Tuning a minibinder against an ACT domain-containing protein

The target is an ACT domain-containing protein, with this sequence: MKVAEVLLKYGLRITQDGDVKCGDIRVPAVQIAEEAGVDRRAVDSTAETVLASDELRGIFSSLRPVPYLKGVAQQLNLGVIEILPTDAKKPGIISDVSGVISEFNVSIRQSLTDDPYFVGQPKLTVITSEPLSGDIIEALRDLPSVESVIVY

The binder is a 93-residue miniprotein that starts as: GKTYEFKFKDDDGKEYSIYVYVEVTDKYATIRIYDEKLDQTREYIFKSKNLKVVVDPDAKINSGFSLFSPKRKPSEDELREYLKEGFIVIYQQ

Here is the predicted structure of the unmutated complex.
Amino acid sequence: MKVAEVLLKYGLRITQDGDVKCGDIRVPAVQIAEEAGVDRRAVDSTAETVLASDELRGIFSSLRPVPYLKGVAQQLNLGVIEILPTDAKKPGIISDVSGVISEFNVSIRQSLTDDPYFVGQPKLTVITSEPLSGDIIEALRDLPSVESVIVY
Amino acid sequence: GKTYEFKFKDDDGKEYSIYVYVEVTDKYATIRIYDEKLDQTREYIFKSKNLKVVVDPDAKINSGFSLFSPKRKPSEDELREYLKEGFIVIYQQ
Repeated sequence: MKVAEVLLKYGLRITQDGDVKCGDIRVPAVQIAEEAGVDRRAVDSTAETVLASDELRGIFSSLRPVPYLKGVAQQLNLGVIEILPTDAKKPGIISDVSGVISEFNVSIRQSLTDDPYFVGQPKLTVITSEPLSGDIIEALRDLPSVESVIVY
Repeated sequence: GKTYEFKFKDDDGKEYSIYVYVEVTDKYATIRIYDEKLDQTREYIFKSKNLKVVVDPDAKINSGFSLFSPKRKPSEDELREYLKEGFIVIYQQ
């Protein structure tokens, strides 16, 4: 249970041999146990349980991490914005935002949405191939679906 | 316009500055940020009328600057909170 949560959180997969990997990099069971707050034997037991189930094996054999580009965006000369939607429950924020960015011929490298069940004010993070102009920022802010824009 | 200088320290304890230039007219606002550590300049030109740009010249923050553009004019309390977080706040009056 706690081990499986760590695997999902970090995108760590279980191989056919029962090893845990981040992509192709082996992650020692003791490190997973430390993060999960459990005995190492719980990591081994989780791997055995997963491999014994066709469904769980399918899920946990395919996990991959996704790099979060926000922290390195300035070094890579990327644009970063965070959008606070007017109503986080209403669909369409990604479509509205991407439509505006596309109109200015800027590419999106990454977009991430918060899960509203885990965050009190969920936001949309967008990483663009280049820093955004004031024109784009104003156009985004003016969308009915947008409450505010943060630019990094 | 006015230029503000803010000093930061990197992980090695070396000082660097971020310079913020602000120019506001009745037709546009320009915010230009030079990060000495990265040797990068980013310039934002906002073309709406009646813009307000607020920079806290005495801000003491642990990270660089970000821009915050709310749809609605912030209250005095909201503005204080945004400035404390290190935002340069731009809004339409």

The site lies near the target's C-terminus, where a helix bearing Asp135, Ile137, Glu138 and Arg141 runs beside a strand and its loop, from Glu147 to Tyr152. Gln74 sits nearby. All structures and binding effects here are computed estimates, not measurements. Each round mutates the template, meaning the best design so far. Mutations are always in the binder.

Round 1 makes I45T and P70K, and predicted binding is greatly diminished. In the template, strand residue Ile45 only grazes the target's Gly134 and Asp135, and loop residue Pro70 grazes Arg141, Glu147 and Ser148. The variant has no reliable placement on the target. Such light contacts do not explain this, though either residue might support the binder's shape.

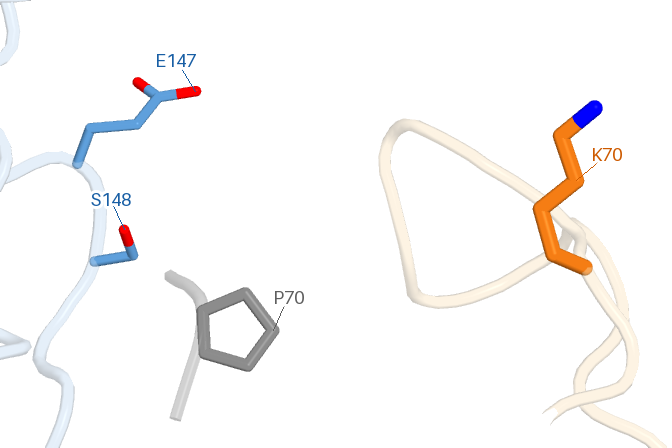
P70K overlaid on the template's pose, with the old side chain gray, the new one orange and the target's Glu147 and Ser148 blue. These views use one predicted model apiece and draw its polar contacts as dashes; the discussion ignores those that don't recur across predictions.

Round 2, K47N with L67E, likely disfavors complex formation strongly. The binder's Lys47, in a loop, forms a salt bridge with the target's Asp135, while Leu67 pairs its strand backbone with the target's Val151 and packs against it. No dependable complex emerges. Asparagine cannot supply the charge, and glutamate is a poor neighbor for valine, so either could be responsible.

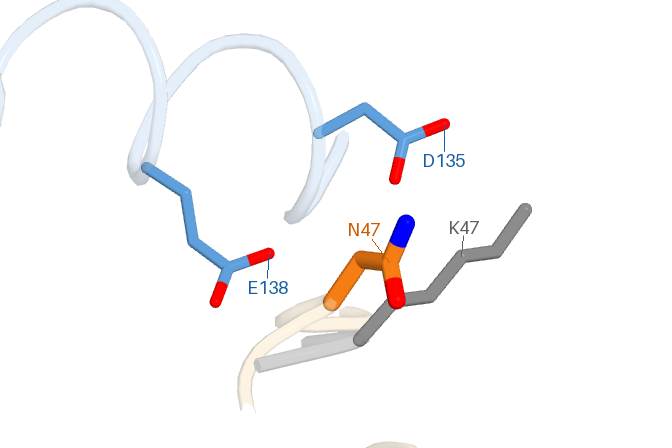
K47N overlaid on the template's pose, beside the target's Asp135 and Glu138.

With S63K and F65L in round 3, binding is expected to stay about level with the template. Neither the loop position 63 nor the strand position 65 touches the target steadily, before or after, which probably explains the tolerance. The template stays.

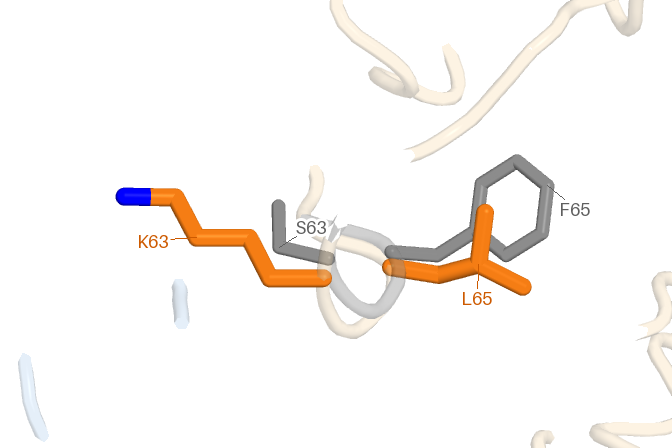
S63K and F65L, with no target residue near enough to draw.

After I45L and P70L in round 4, predicted binding is worse than the template's. Leu45 remains marginal and Leu70 gains packing on the target's Ser148. However, the binder's Lys71 loses hydrogen bonds to the backbone of Arg141 and Asp142, and the Lys47 salt bridge goes. Removing proline's rigid ring may unsettle the loop.

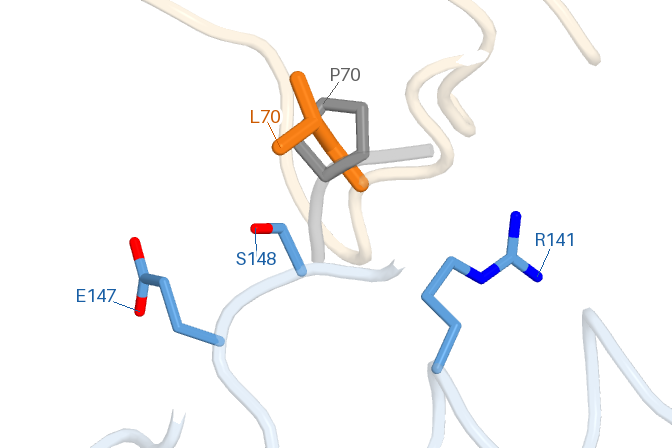
P70L near the target's Arg141, Glu147 and Ser148.

If A29T and S69D are introduced, as in round 5, the target should find the binder a far looser partner. Ala29, in a strand, has no steady target contact, but the loop's Ser69 hydrogen-bonds to the target's Arg141 and pairs backbones with Val149. The variant cannot be placed with confidence. Aspartate might seem suited to arginine, yet it also brings negative charge near Glu147, and Thr29 could disturb the fold.

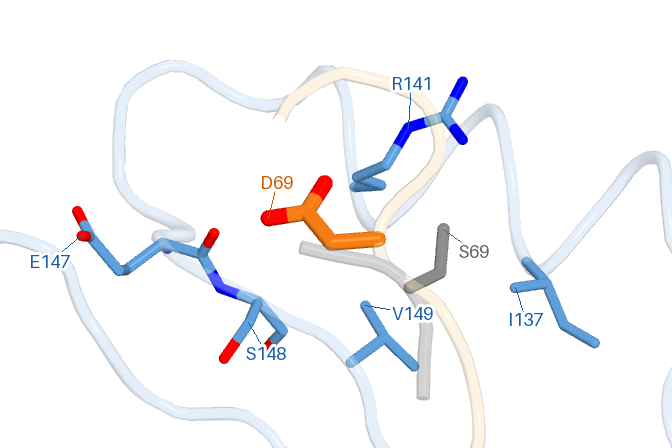
S69D overlaid on the template's pose, among the target's Arg141, Glu147, Ser148 and Val149.

Round 6 tests K47L and L67K, and modelled binding is sharply diminished. Again no trustworthy pose appears. Exchanging these residues preserves overall composition, but removes the positive charge from beside the target's Asp135 and puts it against hydrophobic Val151.

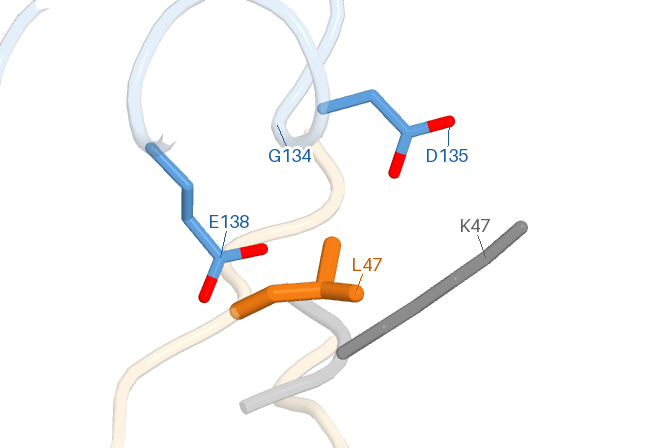
K47L overlaid on the template's pose, by the target's Gly134, Asp135 and Glu138.

Round 7, P70L with K71R, likely weighs heavily against complex formation. Leu70 again packs on the target's Ser148. Lys71 had hydrogen-bonded to the backbone of Arg141, Asp142 and Leu143. Arg71 trades Asp142 for Val146 and loses the backbone pairing with Glu147. The Lys47 salt bridge vanishes as in round 4, casting suspicion on the shared P70L.

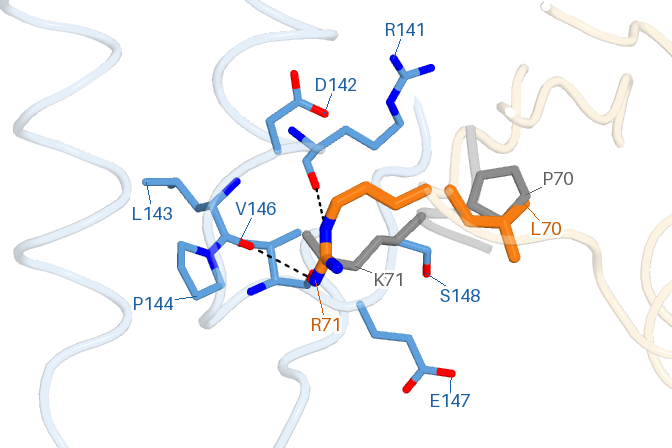
K71R and P70L beside the target's Arg141 to Pro144 and Val146 to Ser148.

Once R42S and L67H are made in round 8, binding is expected to decrease. The binder's strand residue Arg42 packed on the target's Gln74 and Pro131 and hydrogen-bonded to the backbone of Leu78 and Tyr152. Short Ser42 keeps none of this. His67 retains the contacts with Val151, although its polar ring may suit that surface less well.

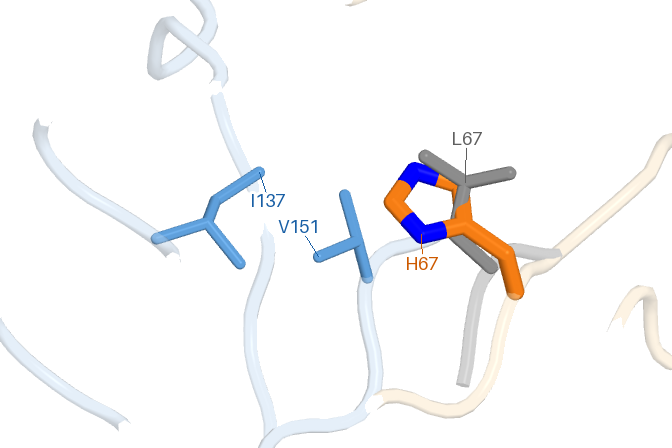
L67H near the target's Ile137 and Val151.

Predicted binding after F46K and K47A, in round 9, is far worse than the template's. Phe46, on a binder strand, normally lies against Gly134, Ile137 and Glu138 of the target's helix. The variant has no convincing pose, plausibly because it gives up both this aromatic cover and the neighboring salt bridge.

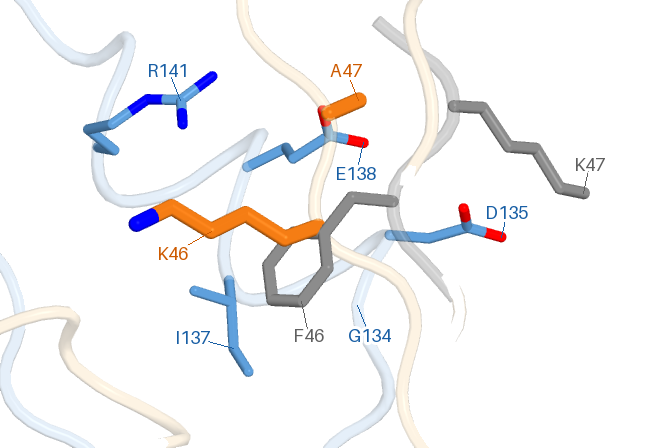
K47A and F46K overlaid on the template's pose, along the target's Gly134, Asp135, Ile137, Glu138 and Arg141.

Given R42E and F68Y in round 10, the target should find the binder an essentially unchanged partner, so the template stays. Glu42 loses the arginine's contacts, while strand residue Tyr68 packs on the target's Ser148 and Ile150 just as phenylalanine did. Unless tyrosine compensates, Arg42 is dispensable, which points to His67 as the problem in round 8.

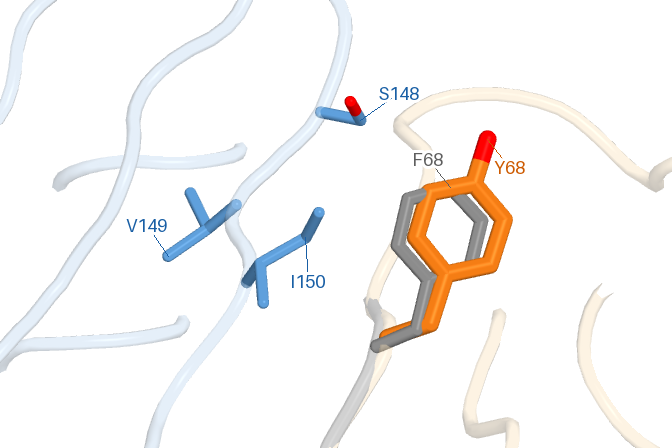
F68Y over the target's Ser148, Val149 and Ile150.

Round 11 brings L38P and S66P, and predicted binding is enhanced. In its loop, Pro38 gives up leucine's packing on the target's Gln74, while strand residue Pro66 packs on Tyr152 as serine did. Gln40 and Arg42 of the binder also shed contacts. The contacts do not explain the gain, though proline may helpfully stiffen the backbone. Both mutations enter the template.

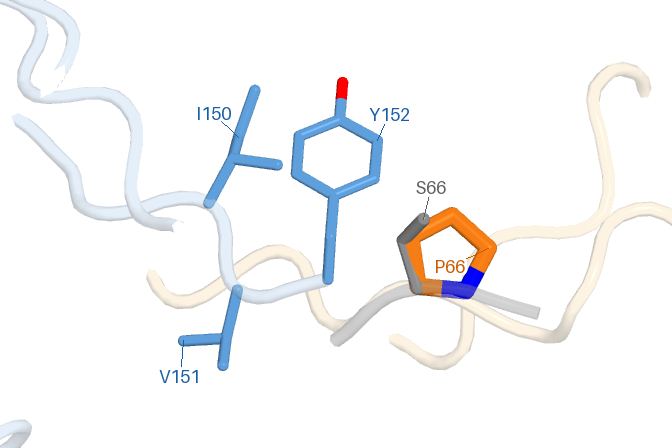
S66P beside the target's Ile150, Val151 and Tyr152.

Round 12, R42Y with L67S, likely disfavors the complex by a wide margin. Position 42 barely reaches the target with either side chain. Ser67 keeps its backbone pairing with the target's Val151 but no longer packs against it. Even with Lys47 regaining its salt bridge, backbone pairing seems insufficient without hydrophobic cover.

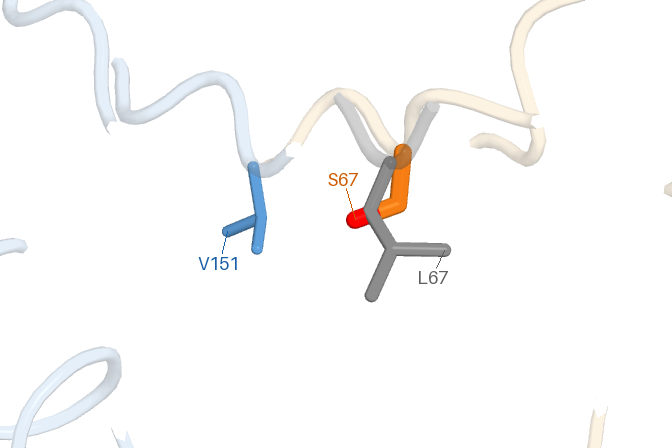
L67S opposite the target's Val151.

With P66V and K71R in round 13, binding is expected to increase. Val66 packs on the target's Ile150 instead of Tyr152. Arg71 keeps lysine's hydrogen bonds to the backbone of Leu143 and Val146, loses those to Arg141, Asp142 and Glu147, and packs on Pro144.

The pose also shifts, with the binder's strand sliding by two residues. Phe65 now pairs with the target's Val151, Leu67 with Val149 and Ser69 with Glu147, and Leu67 packs on Ile137, Glu138 and Arg141. Valine favors strands and restores the backbone NH that proline lacks, which may help, but neither mutation is tested alone. Both join the template. K71R also appeared in round 7, so its effect may depend on its neighbors.

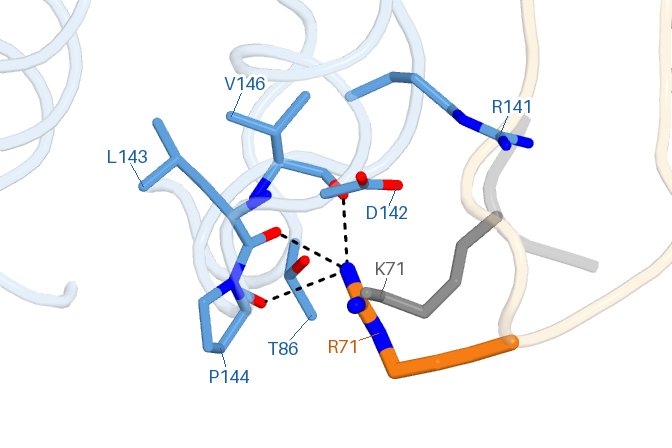
K71R, with the old binder overlaid on the new pose, near the target's Thr86, Arg141 to Pro144 and Val146.

After L67M and F87Y in round 14, modelled binding is much worse than the template's. Met67 leaves the target's helix and pairs with Val151, displacing Phe65 as the strand slips back. In a binder loop, Phe87 packed on Ile150 and Tyr152, whereas Tyr87 makes no steady contact. Both original side chains may help hold the new alignment.

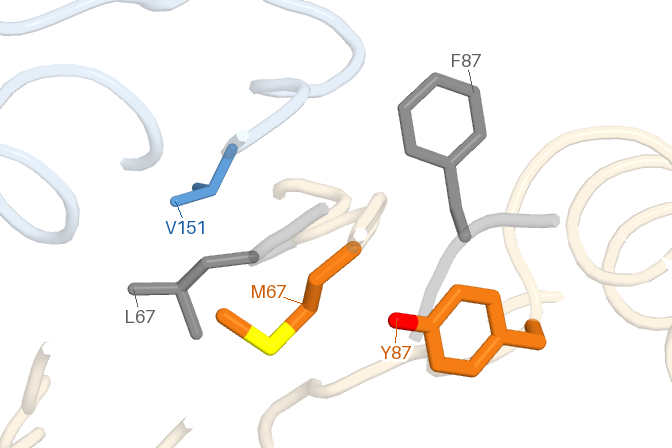
L67M and F87Y, with the old binder overlaid on the new pose, near the target's Val151.

If F46S and S69T are made, as in round 15, the target should find a much looser partner. Thr69 preserves serine's contacts with the target's Glu147. Ser46 hydrogen-bonds to Glu138 but abandons the ring's packing on the helix, and the binder's Tyr44 loses Val151. That lost packing is the likelier cause.

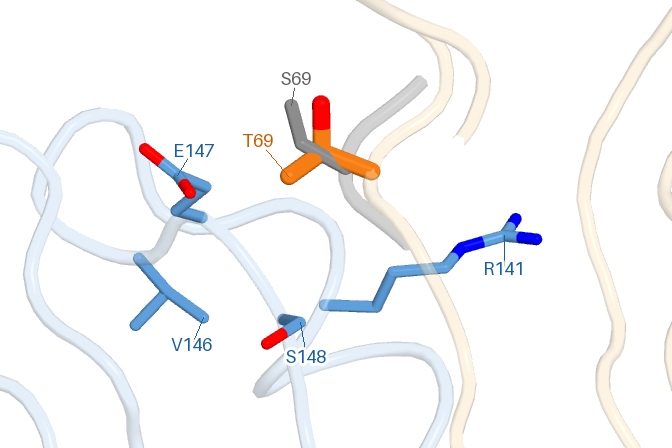
S69T near the target's Arg141, Val146, Glu147 and Ser148.

Round 16 combines F46Y and K47H, and predicted binding is diminished. Tyr46 covers the same helix residues as phenylalanine. His47 keeps its backbone hydrogen bond to the target's Glu138 but, being shorter and mostly neutral, loses the salt bridge with Asp135. The missing charge may be the cost, though contacts with Gln74 also disappear.

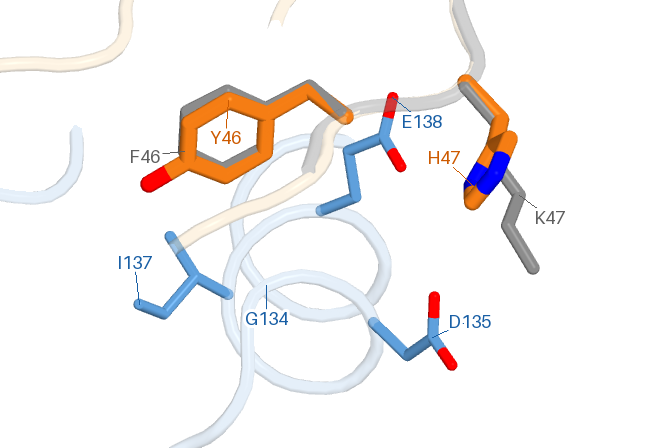
F46Y and K47H against the target's Gly134, Asp135, Ile137 and Glu138.

Round 17, Y44W with R72E, likely disfavors complex formation severely. On its strand, Tyr44 packed against the target's Ile137 and Val151, but bulkier Trp44 retains only Val151. Loop residue Arg72 formed a salt bridge with Glu147, which Glu72 cannot make and would presumably repel. The strand slips back again, and the Lys47 salt bridge is lost.

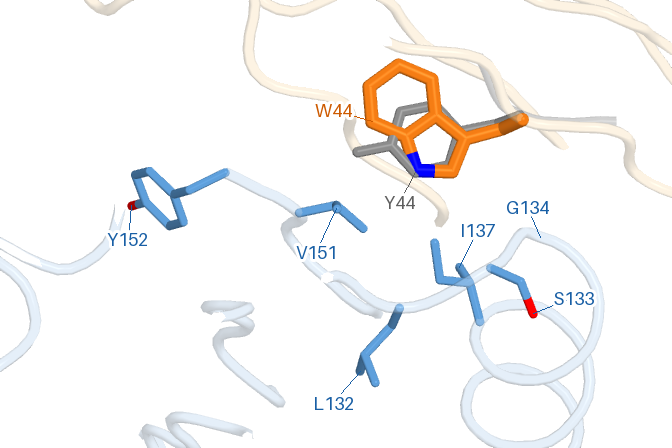
Y44W near the target's Gly134, Ile137, Val151 and Tyr152.

The best design is the one from round 13, carrying L38P, S66V and K71R relative to the start: GKTYEFKFKDDDGKEYSIYVYVEVTDKYATIRIYDEKPDQTREYIFKSKNLKVVVDPDAKINSGFVLFSPRRKPSEDELREYLKEGFIVIYQQ

Its modelled interface is confident, and it is predicted to bind far better than the starting design.

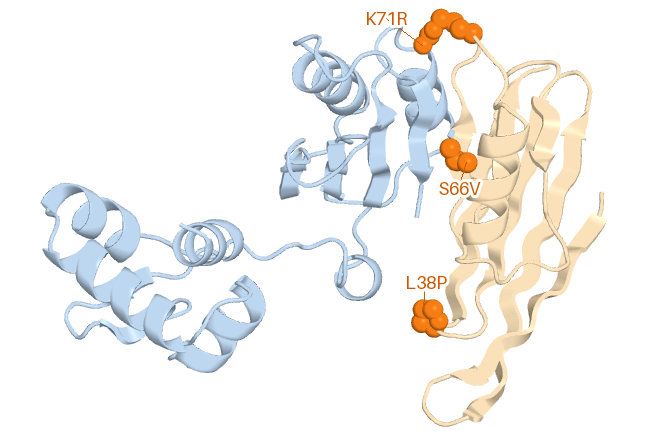
The final complex, with the target pale blue, the binder pale orange and side chains that differ from the start as orange spheres.

Because mutations come in pairs, individual preferences remain inferences. The predictions favor a binder that pairs its backbone with the target's Val151, Val149 and Glu147 through positions 65, 67 and 69, with valine at 66 against Ile150. They favor hydrophobic cover from Tyr44, Phe46 and Leu67 around the target's Ile137, and from Phe87 on Ile150 and Tyr152. Positive side chains belong at binder positions 47 and 72, facing Asp135 and Glu147, and at 71, where arginine beside Pro70 reaches the target's loop backbone. Position 42 appears more forgiving. The predictions argue against small or charged residues at 46, replacing Leu67 or Pro70, removing the charge at 47, and acidic residues near the target's Glu147.